# Designing a minibinder for 6,7-dimethyl-8-ribityllumazine synthase

The target is 6,7-dimethyl-8-ribityllumazine synthase from Micromonosporaceae.

Target sequence: MAGFGDPHLGTVDAAGLKLGIVGSRWHADLVDHMVERAQAAAKACGVDDVIVARVAGSVELPIVAQALAKRCDAVVALGVVIRGETAHFNYVNDAVTAGLTRVSLDEQTPVAHGVLTVESLGQAKDRAGLEDSIEDKGWQATVAVLDAVIAIRDLGKS

Starting binder sequence: MTFEEFYELVRTRFLKFYDKHPEALERLGILPETFLKALRDAEPDYDKLDPVFGERALKFEGMSDKEFLFYIVALNNYLGILAANQ

The two are predicted to dock like this:
């Protein structure tokens, strides 16, 4: 299972939380849709306070995610990295993963890794939450990160 | 620090936390057997884990339960990403 938590339920009650979304502009048609899916998930979870930022490519996601983490209760980072479009596929994926994780730990703010790291454009389309997709990564990552915030906030309440 | 030292630090603190707050981890689907297996299976990738998680594990004694839950959520997520890339 990949990414921040599992999608395990449709929505959670996250009313009153502030969400940051940062999406890369590479493959904008897919990432724009993934951002829309994240916004839809936030709304379905009762979150009205959402900040959206965009960056050129996936390697720029961590620094802007850090800026959002300082102002938000949770952050969702969205992007697409396709093998063959960069000579450094593994390096880019490792740098993004380590960077987003370090931001989360340094800022004590959950950050969802919603970056599609795939072998083909077809695989990216299958996971971007389009009408014919088999997965909805933007939605799933958003619900998961909001659920993590709630679990941490509510620790010890019984 | 060696992987075995890291593994034991995390395992010990995780089991102490799980004993006290099982519902917090169960809600997130982070179960002891699955988590500890994923951590063990990540030994080949310890060079990626150590710079992010290693030094922080040495500070577990000063970590509150909320700080530790955050650490485990982040580590579990990272382990999932590593496993998916295999």

All structures and outcomes here are computed predictions, not laboratory measurements.

## A74P

Q: What does proline do in place of Ala74, in the binder's fifth helix?

A: A74P is predicted to improve binding and is carried forward. Alanine rests against the target's Leu105, while proline also reaches Ser104. The binder's Phe70 meanwhile loses contact with target Ser104, Leu105 and Thr109, so the compact ring may fit well enough to offset those losses.

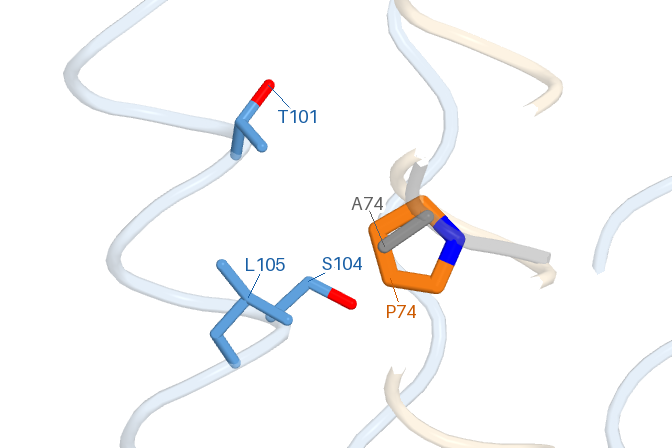
A74P, with the old side chain in gray, the new one in orange, and target Thr101, Ser104 and Leu105 in blue. Throughout, dashed lines are the polar contacts of just the one model drawn; a bond that most other predictions lack is treated as absent in the text.

## E67R

Q: What happens when the charge at binder position 67 is reversed?

A: E67R ranks worse and is dropped. Glutamate only grazes the target's Gln108, whereas arginine hydrogen-bonds to it. That added bond does not explain the decline.

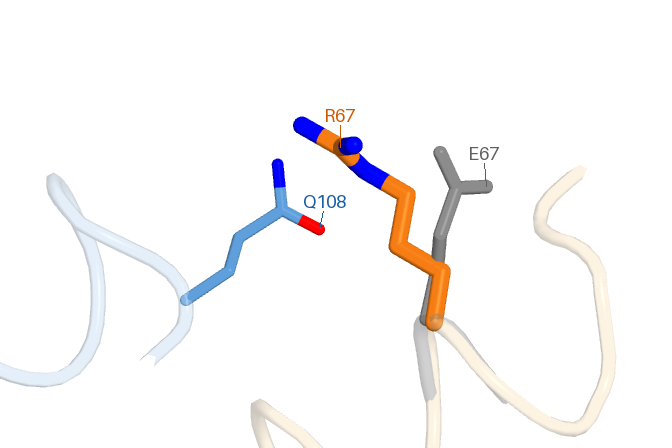
E67R beside target Gln108.

## A24E

Q: How does glutamate fare at position 24, in the binder's second helix?

A: A24E ranks lower, so alanine stays. Alanine skims target Ala151 and Leu155. Glutamate packs against Leu155, and binder Arg27 gains a salt bridge to target Asp154. Placing a charge beside nonpolar side chains may cost more than these contacts return.

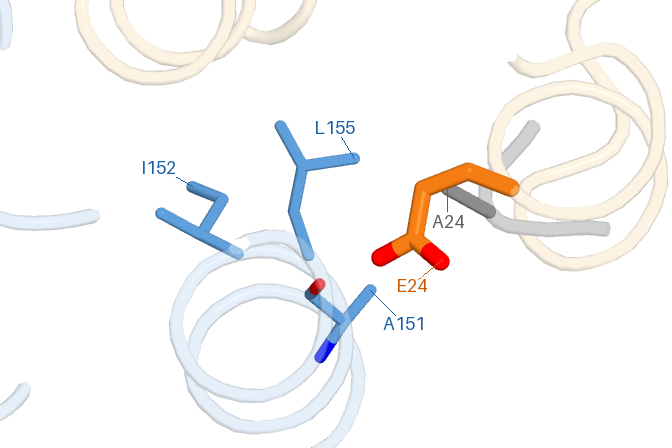
A24E with target Ala151, Ile152 and Leu155.

## P74T

Q: What if the binder's Pro74 becomes threonine?

A: P74T is expected to give a weaker binder, and proline remains. Threonine keeps target Leu105 but loses Ser104, and binder Arg27 leaves target Ile150. Binder Phe70 recovers its original contacts, apparently without compensating. A polar, branched side chain may suit this spot less well.

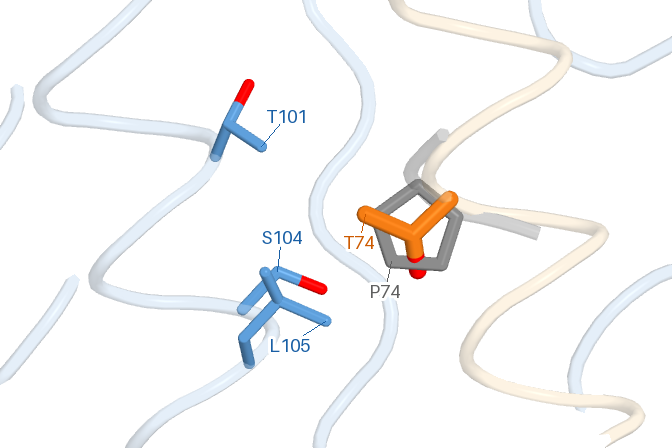
P74T near target Thr101, Ser104 and Leu105.

## L28Q

Q: How does a polar amide compare with the binder's Leu28?

A: L28Q ranks far worse and is discarded. From the second helix, leucine lies against target Asp147, Ala148 and Ala151. Glutamine hydrogen-bonds to Asp147 and keeps Ala148 but loses Ala151, while binder Arg27 gains a salt bridge to target Asp154. Nonpolar cover over these alanines seems to matter more than the added polar bonds.

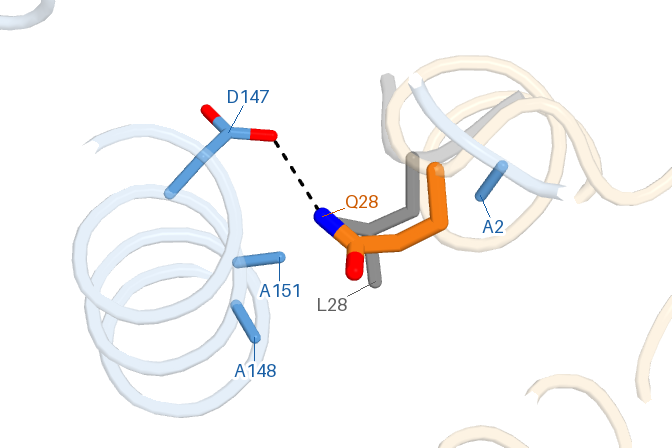
L28Q among target Ala2, Asp147, Ala148 and Ala151.

## F70A

Q: What comes of removing the ring from the binder's Phe70?

A: F70A ranks about the same and is not adopted. Phenylalanine sits against target Gln108 and Ile152, which alanine hardly reaches. New packing of binder Arg27 on target Asp147, and binder Leu69 on target Ala151, may make up the difference.

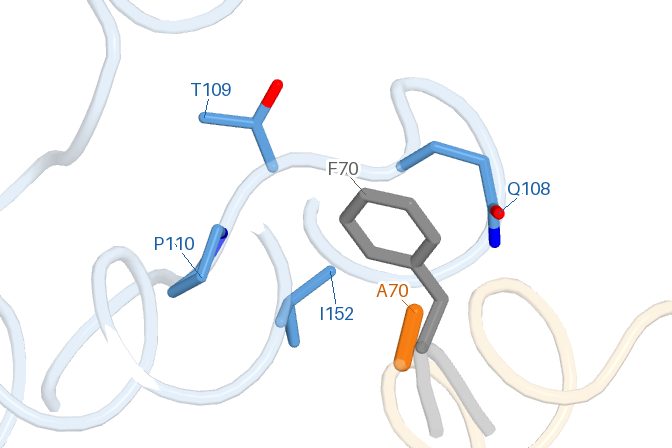
F70A with target Gln108, Thr109, Pro110 and Ile152.

## E23M/L28V/E67R/N85H

Q: How do these swaps in the binder's second and fifth helices combine?

A: E23M/L28V/E67R/N85H ranks far lower, and none is kept. Binder Val28 only brushes the patch that leucine covered, although His85 gains a hydrogen bond to target Thr117. Binder position 23 still has no steady contact, and Arg67 scarcely meets target Gln108. The shortened side chain at 28 is a plausible cause, but this variant cannot isolate it.

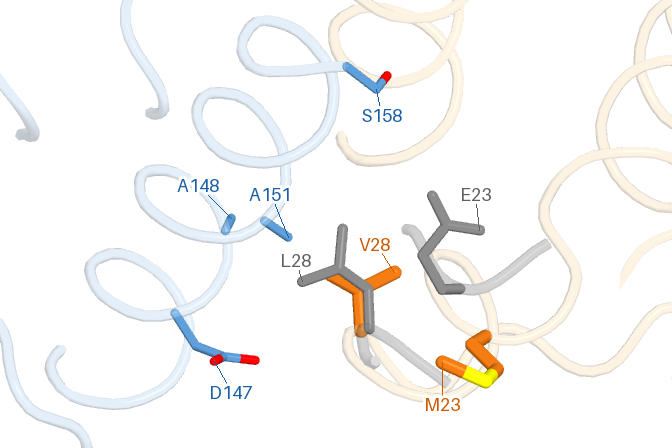
L28V and E23M with target Asp147, Ala148, Ala151 and Ser158.

## E23L/K48N/P51Q/K66W

Q: What follows from replacing two binder lysines along with Glu23 and Pro51?

A: E23L/K48N/P51Q/K66W is predicted to impair binding greatly and is set aside. Binder Trp66 extends from target Ile152 to Leu155 and Gly156, but binder Asn48 gives up lysine's salt bridge to target Asp94. Binder Gln51 retains the backbone hydrogen bond to target Arg102, and position 23 remains unengaged. The binder's Arg27 and Leu28 also lose packing on target Ile150 and Asp147, respectively. Together, the losses may outweigh tryptophan's reach.

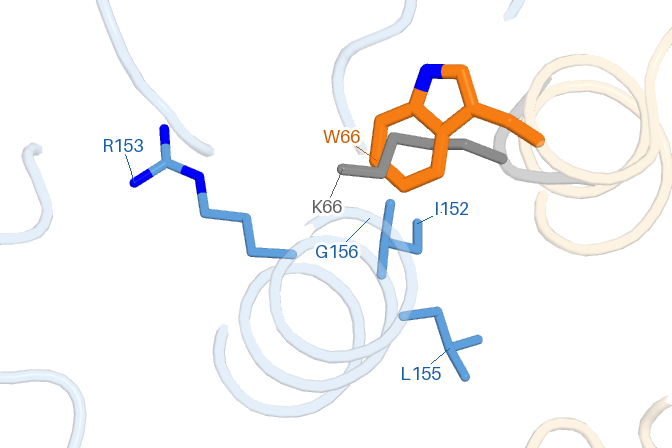
K66W beside target Ile152, Arg153, Leu155 and Gly156.

## E23M/A24G/L28F/K48Y

Q: What if the binder's second helix is reshaped while Lys48 becomes tyrosine?

A: E23M/A24G/L28F/K48Y ranks far worse and is dropped. No reliable bound arrangement emerges, so the new contacts are unknown. Crowding at position 28, a helix loosened by glycine, or removal of the salt bridge to target Asp94 could each contribute.

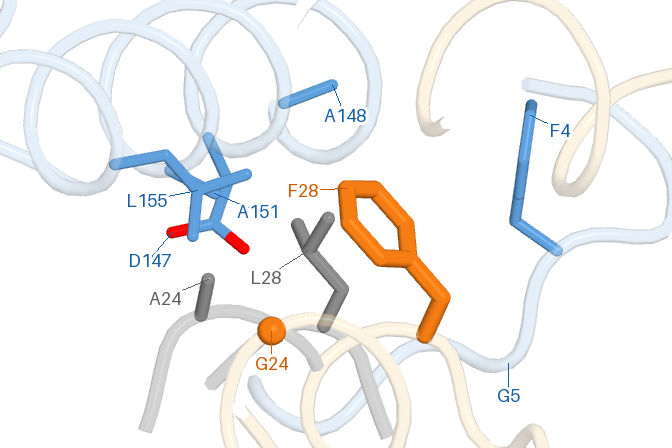
L28F and A24G with target residues including Asp147, Ala148, Ala151 and Leu155.

## F70P

Q: How does proline fare at binder position 70?

A: F70P ranks lower, leaving A74P alone as the best design so far. Proline preserves the packing on target Gln108 and Ile152, and binder Tyr71 gains target Leu105. The contacts do not account for the result, though another proline might strain the fifth helix.

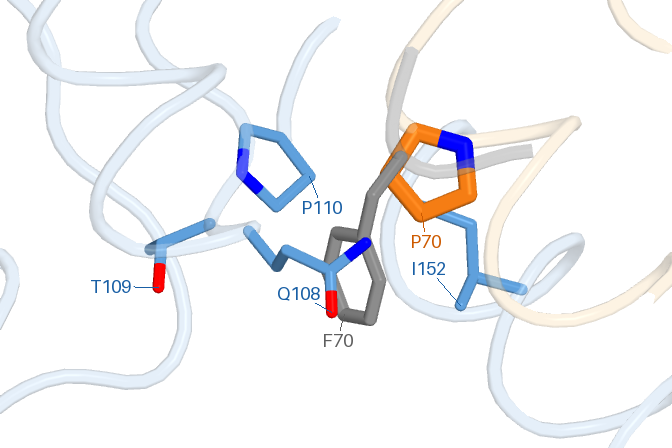
F70P near target Gln108, Thr109, Pro110 and Ile152.

## Y46F/E67R/F70N/P74A

Q: What happens when binder position 74 returns to alanine alongside three other swaps?

A: Y46F/E67R/F70N/P74A is expected to be a stronger binder and becomes the best design so far. Binder Asn70 keeps the packing on target Gln108 and Ile152 and adds a hydrogen bond to the backbone of Ser104. Binder Arg67 now leans on target Gln108, binder Ala74 retains only target Leu105, and binder Phe46, like the tyrosine before it, makes no steady contact.

The binder's Val52, Leu69 and Tyr71 also pick up target Ala98, Ala151 and Leu105, respectively. A short amide reaching the target backbone is an appealing explanation, but no single swap can take the credit. E67R ranked worse alone, and alanine ranked below proline earlier, so context may matter.

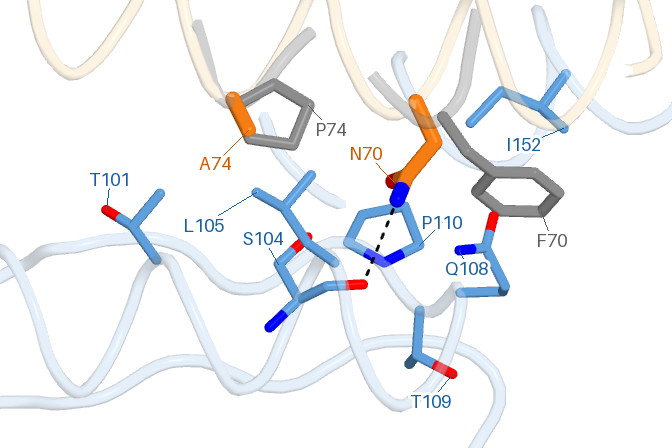
F70N and P74A with target residues including Ser104, Leu105, Gln108 and Ile152.

## R56Q

Q: What is the effect of neutralizing Arg56, in the binder's fourth helix?

A: R56Q leaves the ranking essentially unchanged, and arginine stays. Glutamine loses the salt bridge to target Asp106 and most of the contact with Leu105, which binder Ala74 also leaves. This salt bridge appears dispensable.

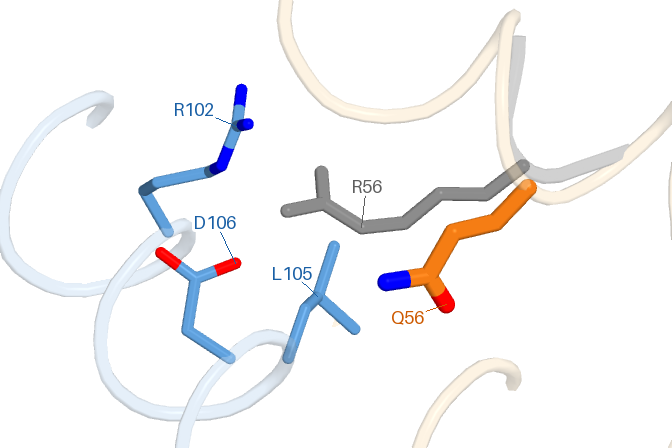
R56Q facing target Arg102, Leu105 and Asp106.

## A24F/R56H/N70S/Y78Q

Q: How does the binder respond to swaps spread over three helices?

A: A24F/R56H/N70S/Y78Q ranks far lower and is discarded. The predicted complex is too uncertain to show new contacts. Possible causes include extra bulk at binder position 24, disturbance of Asn70's hydrogen bond, and removal of the Tyr78 ring from target Thr97 and Thr101.

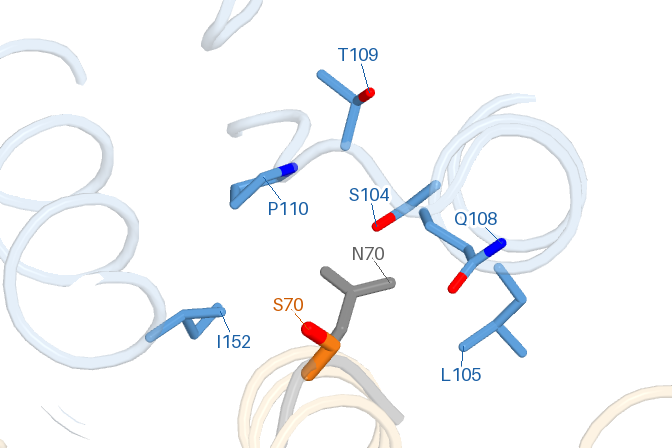
N70S with target residues including Ser104, Gln108 and Ile152.

## Y78F

Q: What does removing the hydroxyl from binder Tyr78 do?

A: Y78F has little predicted effect on binding and is not kept. Both rings lie against target Thr97 and Thr101, suggesting that the hydroxyl adds little.

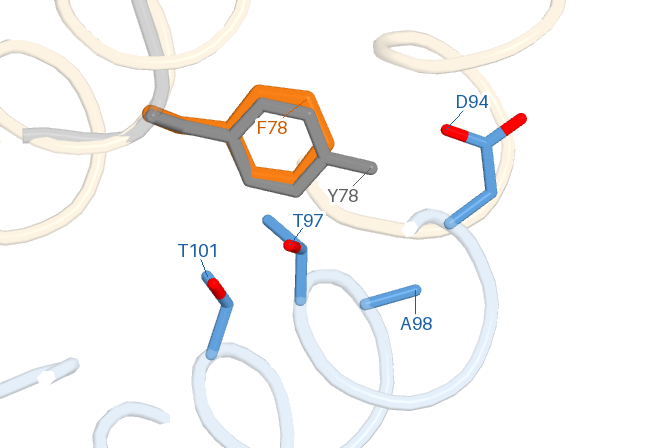
Y78F beside target Asp94, Thr97, Ala98 and Thr101.

## D50L

Q: What if Asp50, in the binder's fourth helix, becomes leucine?

A: D50L ranks about level, so aspartate remains. Neither side chain steadily touches the target. Binder Arg27 and Val73 gain packing on target Asp147 and Ala148, respectively, without evident benefit.

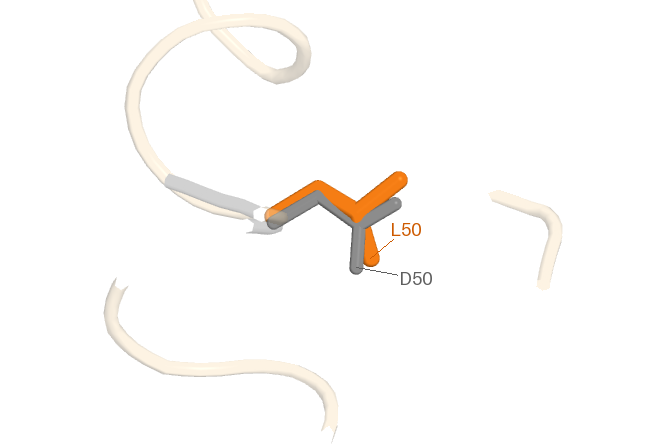
D50L, with no target residue close enough to draw.

## Y71L

Q: How does leucine compare with the binder's Tyr71?

A: Y71L is expected to bind about as well and is not adopted. Either residue covers target Leu105, although binder Ala74 loses its contact there. An aliphatic side chain seems to serve as well as a ring.

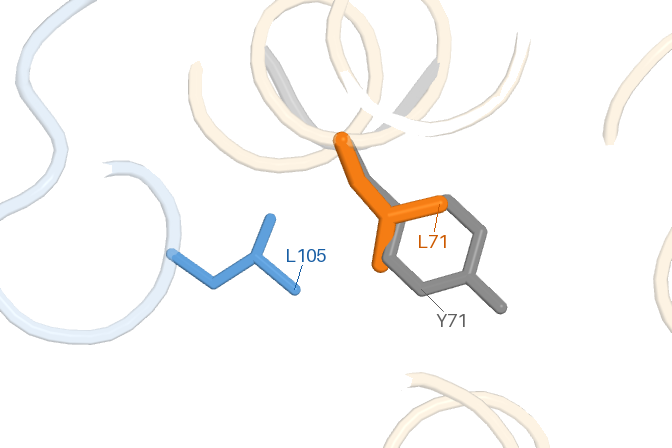
Y71L next to target Leu105.

## R56F

Q: What does an aromatic ring do at binder position 56?

A: R56F makes no clear difference to the ranking, so arginine is retained. Phenylalanine packs against target Arg102 and Leu105 but cannot form a salt bridge with Asp106. Binder Glu55 gains one with target Arg102, and binder Asn70 gains a hydrogen bond to target Ser104, while binder Ala74 leaves target Leu105. These changes may roughly cancel.

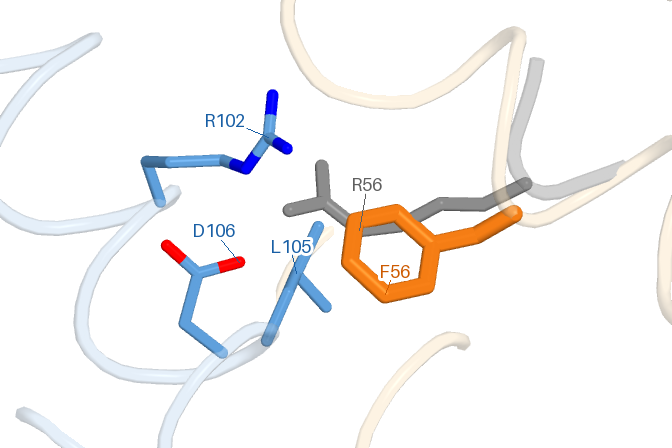
R56F with target Arg102, Leu105 and Asp106.

## L36F/P51A/R67K/V73I

Q: What is the net effect of these swaps in the binder's third, fourth and fifth helices?

A: L36F/P51A/R67K/V73I ranks about the same and is not carried forward. Binder Ile73 reaches target Ala148 and Ile152, where valine only grazed Ala148, but binder Leu28 loses that alanine. Binder Ala51 makes a backbone hydrogen bond to target Arg102, binder Lys67 keeps target Gln108, and position 36 stays off the interface. The packing seems mostly to be redistributed.

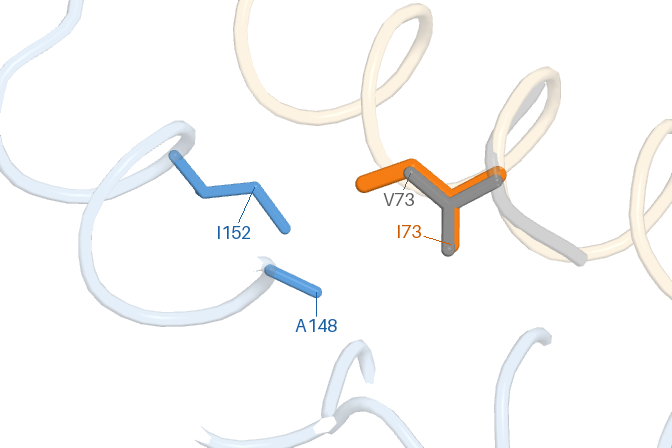
V73I beside target Ala148 and Ile152.

## What this target wants from a binder

The overall best design carries Y46F/E67R/F70N and ranks far better than the start.

Final binder sequence: MTFEEFYELVRTRFLKFYDKHPEALERLGILPETFLKALRDAEPDFDKLDPVFGERALKFEGMSDKRFLNYIVALNNYLGILAANQ

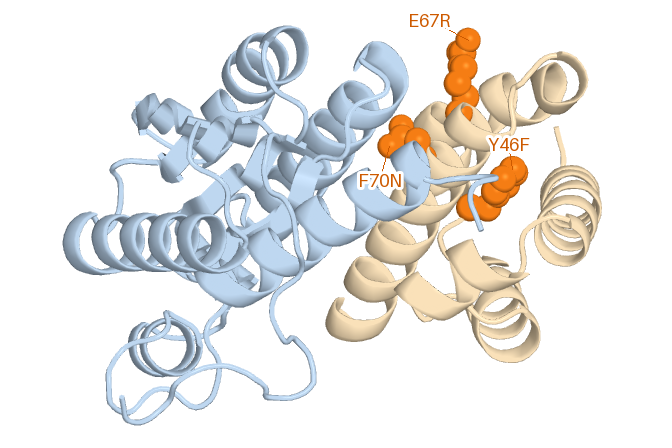
The final complex, with the target in pale blue, the binder in pale orange, and side chains that differ from the start as orange spheres.

The predictions favor nonpolar cover over two target helices. Binder Val52, Phe53, Tyr71, Ala74, Tyr78 and Ile81 line the target from Thr97 to Leu105. Binder Arg27, Leu28 and Leu69 cover the stretch from target Asp147 to Ile152, with binder Phe17, His21 and Lys66 on nearby target Leu155.

Within the binder, they favor leucine at 28, alanine over glutamate at 24, and Asn70 bonding to the target backbone, in combination with Phe46, Arg67 and Ala74. Keeping Lys48's salt bridge and a ring at 78 looks prudent, though that evidence comes from combined swaps. Positions 50, 56 and 71 tolerate the single swaps tried.

The predictions disfavor glutamine at 28, and proline at 70 or threonine at 74 in the settings tested. Every variant that replaces Leu28 ranks far worse, even when it adds a hydrogen bond, so that nonpolar fit is the first thing to preserve.